The target was a DUF7480 domain-containing protein from Enterobacteriaceae.

Target sequence: MFKAPKLWLLSVFLLSGCPGAGDRLTPSETTTVTLVSQNVCFSVPDAQDYWPSIIIIAPRNTPPKERWYREKPALNVKDGQLCLPPSFYTFKTQTPYIVEYVLLPGAKNSSEASRHIVAGFELTNGNIRALALNDSEISR

Starting nanobody, numbered sequentially along the chain: QLQLVESGGGLVQAGGSMRLSCAASGTFFIMPMGWHRQAPGKQRELVAKIIGSTPNYDDSVKGRFTISRDNTKNTVYLQMNSLKVEDTAVYYCAAAEGIASSTIYWGQGTQVTVSS

Predicted starting complex, target first:
């Protein structure tokens, strides 16, 4: 009896992650926050047709029940950015904010996972200062 | 004080249906809630979650399971259809303090057994 192993068959690794979940939790992403023509903008790498299903905005340490939010906000991911105009939310200067949002895939990519983003920033002297997130704000 | 109490588990034949309920106190609309399951000898895994009114599902249950919430009753539901033997697990209700938060509150779990 003979065995002829086909080494070429072993090179097909489409490890889409382990079956049974992808990860046990969808990992949260952090992002870069910039100020573009009075808009607070969040970078969205690999945006494809993702769209925001909910956004949550509050000063740091705001109790969850007091946080401002919008479902299906009238916002679009455009040119790899999610931008918040002043008419959408007015950020106070020298106030640390935590912003969280969920991106859902659009119809053309409906099988893709949702994306969960958290960012911390403060407006200081007409600039954005990024904030390090603490353990209560993001899971590692 | 937040409390999560699951109900509705039991024995069901393959191809059958079952609905789980999670009575929650102290939860809020934007608080992510969901269902995890742990089969014997396996790690606990996410099955479904709901953030606001937006559901999300593990690929293994898409099209078969539906998560919903009734905020007036502080209750989250998992409707499970077309059940398979591999769906056999202890099902846990969960709530998180935020979308990205590492602070997760767990129920005690309810057994679901799917017989062939």
């Amino acid at each position: 009896m003979f065995k002829a192993p086909k080494l070429w068959l072993l090179s097909v690794f489409l490890l889409s992650g382990c079956p049974g979940a992808g990860d046990r939790l969808t990992p949260s992403e952090t992002t870069t926050v910039t100020l573009v023509s009075q808009n607070v903008c969040f970078s969205v790498p690999d945006a494809q047709d993702y769209w925001p299903s909910i956004i949550i905005i509050a000063p740091r340490n705001t109790p969850p029940k007091e946080r401002w939010y919008r479902e299906k906000p009238a916002l679009n991911v455009k040119d790899g950015q999610l931008c918040l105009p002043p008419s959408f939310y007015t950020f106070k200067t020298q106030t640390p904010y935590i912003v969280e949002y969920v991106l859902l895939p659009g119809a053309k990519n409906s099988s893709e996972a949702s994306r969960h983003i958290v960012a911390g920033f403060e407006l200081t002297n007409g600039n954005i200062r990024a904030l390090a997130l603490n353990d209560s704000e993001i899971s590692r | 004080q937040l409390q999560l109490v699951e109900s509705g588990g039991g024995l069901v034949q393959a191809g059958g249906s079952m609905r789980l309920s999670c009575a929650a106190s102290g939860t809020f609309f934007i608080m992510p809630m969901g269902w995890h399951r742990q089969a014997p000898g396996k790690q606990r895994e996410l099955v479904a979650k709901i953030i606001g009114s937006t559901p999300n599902y593990d690929d293994s249950v898409k099209g078969r399971f539906t998560i919903s919430r009734d905020n007036t009753k502080n209750t989250v539901y998992l409707q499970m259809n077309s059940l398979k033997v591999e769906d056999t697990a202890v099902y846990y209700c969960a709530a998180a303090e935020g979308i990205a938060s590492s602070t997760i509150y767990w129920g005690q779990g309810t057994q679901v057994t799917v017989s062939s």

All structures and effects on binding were computed with a predictive model rather than measured.

## Trial 1: Position 99

Ile99 to Phe, in the binder's CDR3, was predicted to weaken the interaction greatly relative to the starting design, which remained the template. Ile99 had rested against target Ile56, Glu100, Tyr101, Val102 and His116. The variant could not be placed reliably, perhaps because an aromatic ring was too bulky for this site.

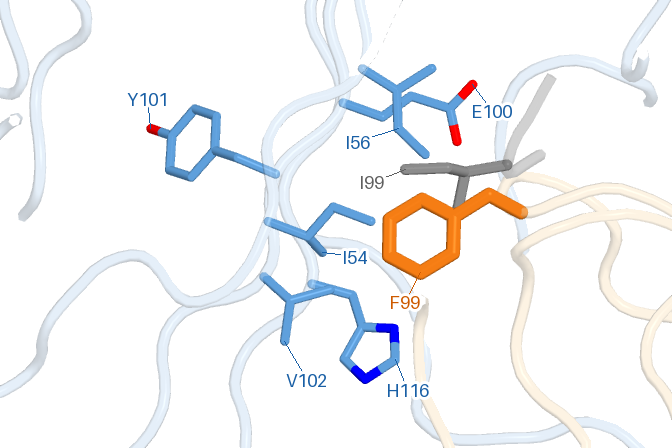
Ile99 to Phe, with the old side chain gray, the new one orange, and target residues including Ile56, Glu100 and His116 blue. Only one of the repeated predictions is pictured each time, with dashes for its possible hydrogen bonds; the text counts only contacts that most of the models share.

## Trial 2: Position 51

According to the model, Ile51 to Arg in CDR2 probably lowered affinity sharply. The isoleucine had touched target Val102, whereas the variant had no dependable binding position. A long, charged side chain may have been unsuited to this nonpolar contact.

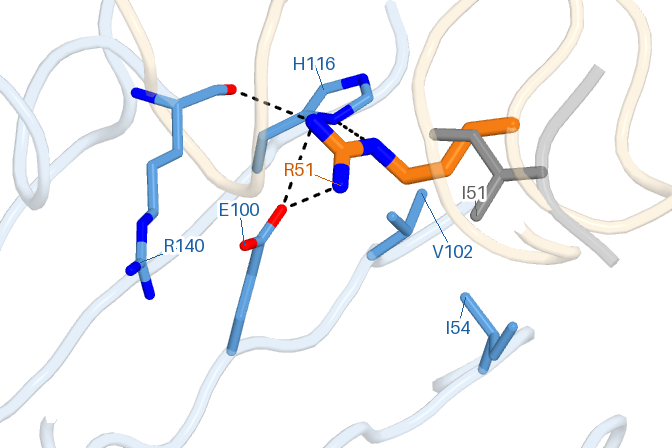
Ile51 to Arg, with target Ile54, Val102 and His116.

## Trial 3: Position 100

The prediction for Ala100 to Arg in CDR3 was much poorer binding. Alanine had fitted against target Val118 and Ile138, its backbone hydrogen-bonded to target Glu100 and Ser139. No convincing complex emerged with arginine, which may have prevented this close approach.

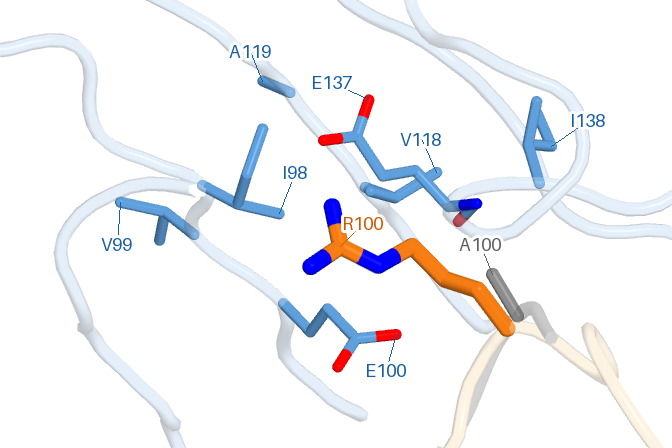
Ala100 to Arg, overlaid on the template's pose, with target Glu100, Val118 and Ile138.

## Trial 4: Position 100

The modelled interaction of the Ala100 to Gln variant lost much of the template's strength. Alanine's close contacts again gave way to an uncertain placement. Since glutamine is neutral, size seemed a likelier explanation than charge for both results.

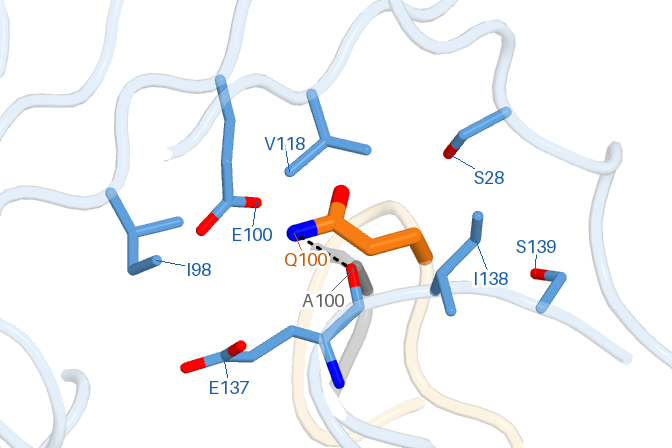
Ala100 to Gln, with target Val118, Ile138 and Ser139.

## Trial 5: Position 29

In the model, Phe29 to Tyr in CDR1 probably raised affinity. The ring still lay against target Tyr69 and Glu71, and the residue now also hydrogen-bonded to Glu71. Tyrosine's hydroxyl is a good donor for a carboxylate, which plausibly explained the gain. This variant became the template.

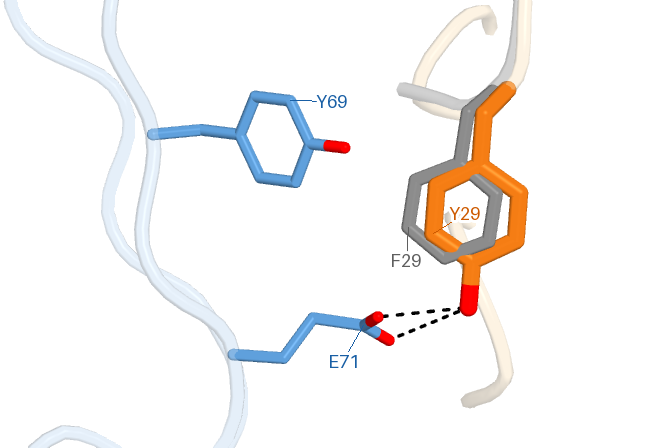
Phe29 to Tyr, with target Tyr69 and Glu71.

## Trial 6: Positions 30 and 53

For Ile30 to Lys together with Ser53 to Glu, the computed result was far poorer binding. Ile30 had contacted target Ile54, Ile56 and Tyr69, but lysine retained only Tyr69. Ser53 had hydrogen-bonded to target Glu71, whereas glutamate put a like charge beside it. The binder shifted, separating its Tyr29 from target Glu71 and its Phe28 from target Lys65. Lost packing, repulsion or both could have been responsible.

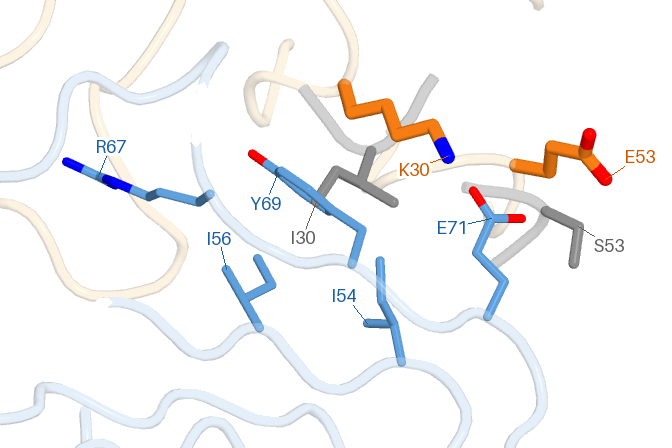
Ile30 to Lys and Ser53 to Glu, with target Ile54, Ile56, Tyr69 and Glu71.

## Trial 7: Position 98

With Gly98 to Ser in CDR3, the predicted interaction gained strength over the template. Both residues only grazed target Arg67 and Glu100. Serine also brushed target Ser136, while binder Ser101 lost its hydrogen bond to that residue's backbone. These contacts did not explain the gain. The replacement was carried forward.

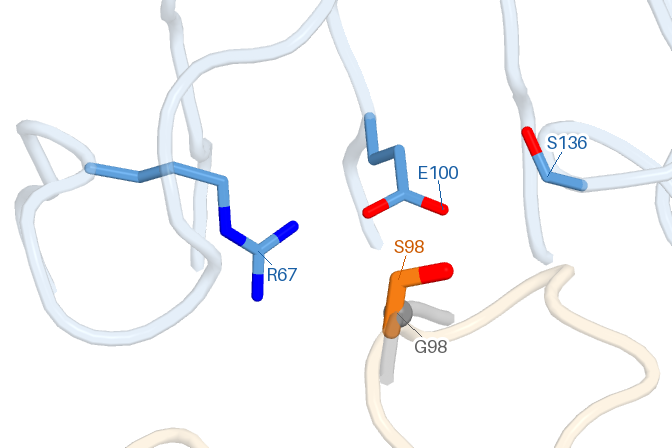
Gly98 to Ser, with target Arg67, Glu100 and Ser136.

## Trial 8: Position 101

The model indicated that Ser101 to Gly probably increased affinity. Neither residue made more than glancing contact, but neighbouring binder Ser102 gained a hydrogen bond between its backbone and that of target Asp135. Glycine's flexibility may have let CDR3 settle against this target loop. Gly101 joined the template.

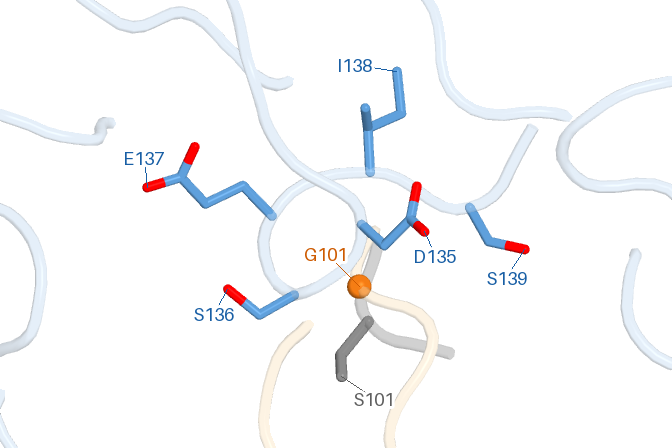
Ser101 to Gly, with target Asp135 through Ser139.

## Trial 9: Position 97

Glu97 to Trp left predicted binding essentially unaffected. Both residues lay against target Pro64 and hydrogen-bonded through the backbone to target Arg67, suggesting that side-chain identity mattered little. Elsewhere, binder Asp58 lost contact with target Leu25. The template kept Glu97.

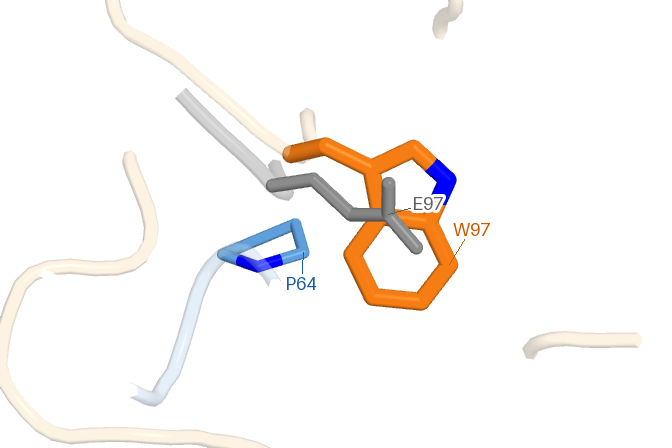
Glu97 to Trp, with target Pro64.

## Trial 10: Positions 52 and 56

The variant combining Gly52 to Leu and Asn56 to Ile in CDR2 made a stronger modelled interaction than the template. Glycine had scarcely reached target Glu71, whereas leucine packed against target Ile54, Tyr69 and Glu71. Binder position 56 exchanged a hydrogen bond to target Ser114 for contact with target His116. CDR1 contacts also rearranged, with binder Ile30 and Met31 meeting target Pro64. Added nonpolar packing probably helped, although neither replacement was tested alone. Both were retained.

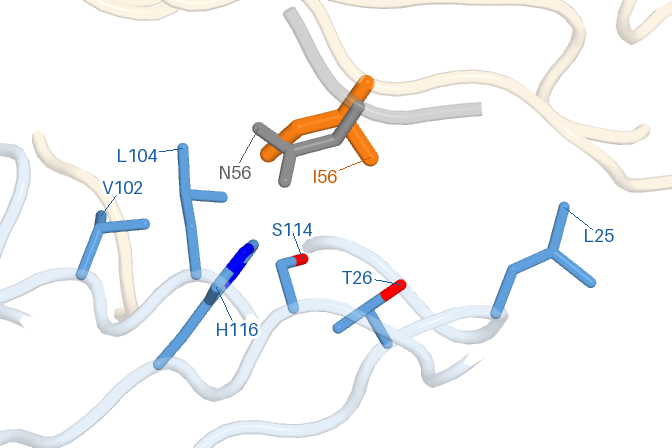
Asn56 to Ile, with target Leu25, Ser114 and His116.

## Trial 11: Position 28

By the model's estimate, Phe28 to Gly probably reduced affinity severely. The ring had leaned on target Lys65, and without it the binder had no reliable placement. Losing contact with the lysine's hydrocarbon stem, or loosening CDR1, might have been the cause.

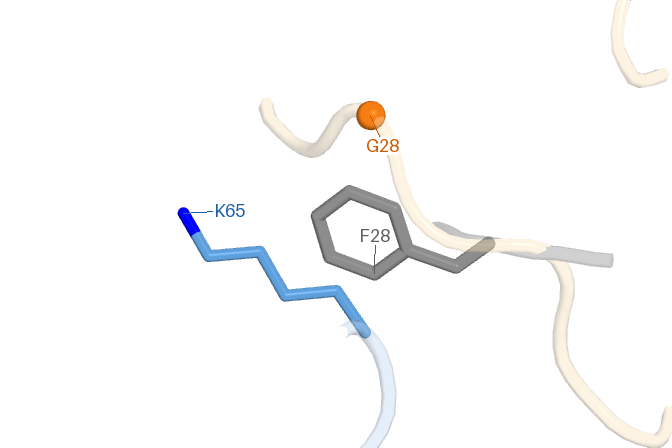
Phe28 to Gly, overlaid on the template's pose, with target Lys65.

## Trial 12: Positions 28 and 98

The expected result of Phe28 to Ser with Ser98 to Gly was much weaker binding. The pair removed the ring beside target Lys65 and reversed trial 7, leaving a complex too uncertain to interpret. Removing that ring and having glycine at position 98 had each been unfavorable before, so both may have contributed.

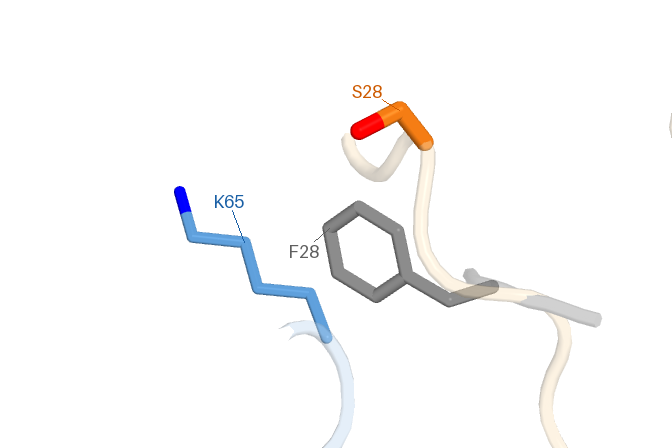
Phe28 to Ser, superimposed on the template's pose, with target Lys65.

## Trial 13: Position 53

The computed interaction of the Ser53 to Asp variant lost strength against the template. Serine had hydrogen-bonded to target Glu71 through both backbone and side chain, but aspartate made no consistent contact. The binder moved, and its Leu52 parted from target Tyr69 and Glu71. As in trial 6, repulsion between carboxylates was a plausible cause.

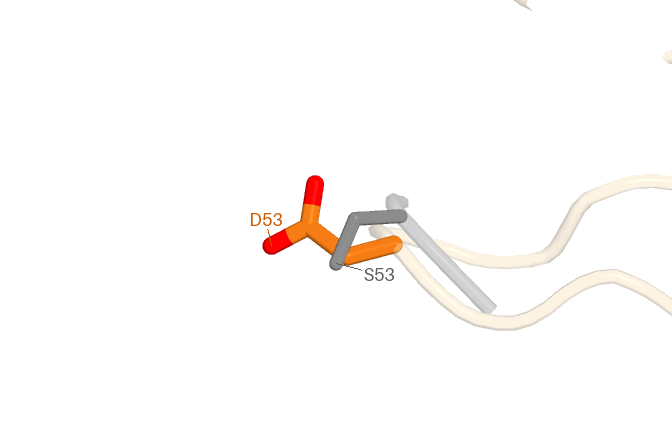
Ser53 to Asp, with the template overlaid on the new pose and no target residue near enough to draw.

## Trial 14: Position 99

According to the model, Ile99 to Lys probably caused a large drop in affinity. Isoleucine had packed against target Ile56, Glu100 and His116. Despite that nearby acid, the lysine variant found no well-defined position. Together with trial 1, this suggested a preference for a compact, nonpolar side chain.

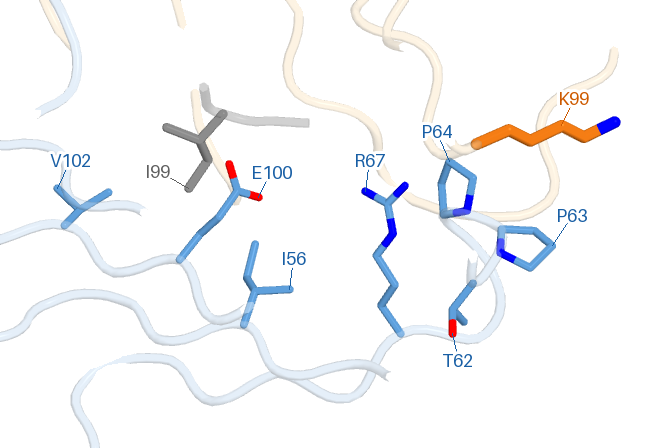
Ile99 to Lys, overlaid on the template's pose, with target Ile56, Arg67 and Glu100.

## Trial 15: Position 104

For Ile104 to Ala in CDR3, the prediction was about the same binding. Neither residue consistently touched the target, which probably explained the tolerance. The template kept Ile104.

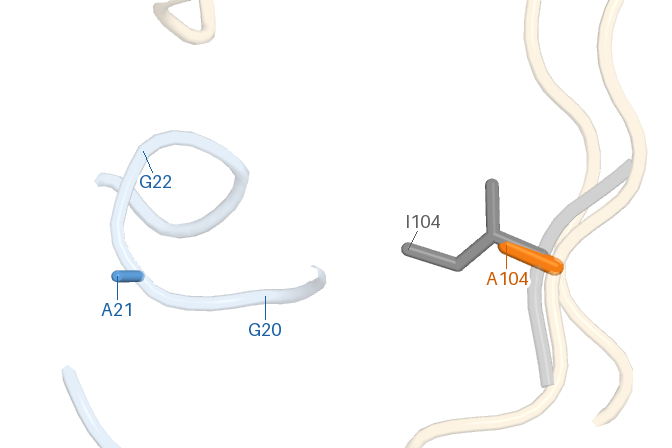
Ile104 to Ala, with target Gly20, Ala21 and Gly22.

## Trial 16: Positions 30 and 101

Ile30 to Gln combined with Gly101 to Lys gave a weaker predicted interaction than the template. Glutamine hydrogen-bonded to the backbone of target Lys65 and Arg67 but gave up isoleucine's contacts with target Ile56 and Pro64. Lysine engaged target Asp135 and Ser136, which glycine had only skimmed, while binder Ser102 lost its hydrogen bonds to Asp135. The new contacts apparently did not repay these losses, though the two effects could not be separated.

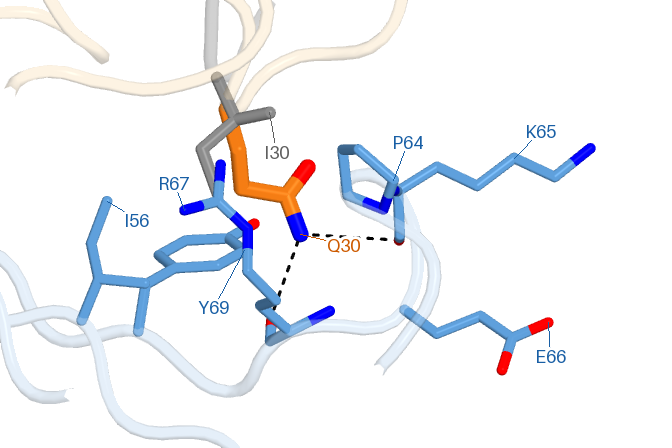
Ile30 to Gln, with target Ile56, Pro64, Lys65, Arg67 and Tyr69.

## The resulting design

The best design carried Phe29 to Tyr, Gly52 to Leu, Asn56 to Ile, Gly98 to Ser and Ser101 to Gly, and was predicted to bind far better than the starting nanobody.

Final sequence: QLQLVESGGGLVQAGGSMRLSCAASGTFYIMPMGWHRQAPGKQRELVAKIILSTPIYDDSVKGRFTISRDNTKNTVYLQMNSLKVEDTAVYYCAAAESIAGSTIYWGQGTQVTVSS

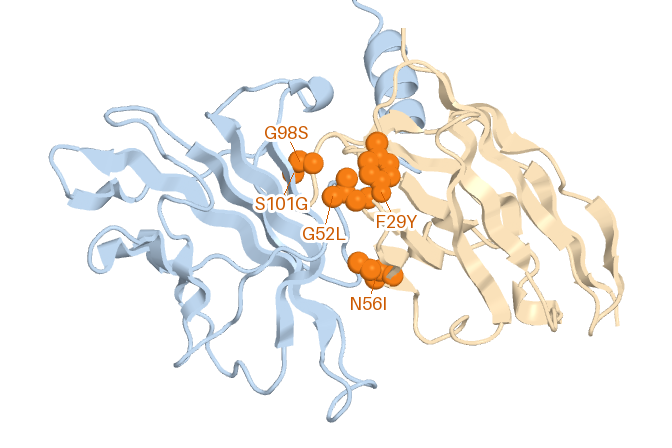
The final complex, with the target pale blue, the binder pale orange, and side chains differing from the start as orange spheres.

The predictions favored a close-fitting CDR3, with branched, nonpolar Ile99 against target Ile56 and His116, small Ala100 against target Val118, and flexible Gly101 beside the target loop containing Asp135. Serine was preferred to glycine at binder position 98, for unclear reasons. In CDR1 and CDR2, they favored aromatic Phe28 at target Lys65 and hydroxyl-bearing Tyr29 and Ser53 at target Glu71. Aliphatic side chains suited binder positions 30, 51, 52 and 56, although only 51 was varied alone.

The model disfavored larger residues at binder position 100, phenylalanine or lysine at 99, arginine at 51, an acid at 53 and loss of the ring at 28. Positions 97 and 104 tolerated the replacements tried, without predicted benefit.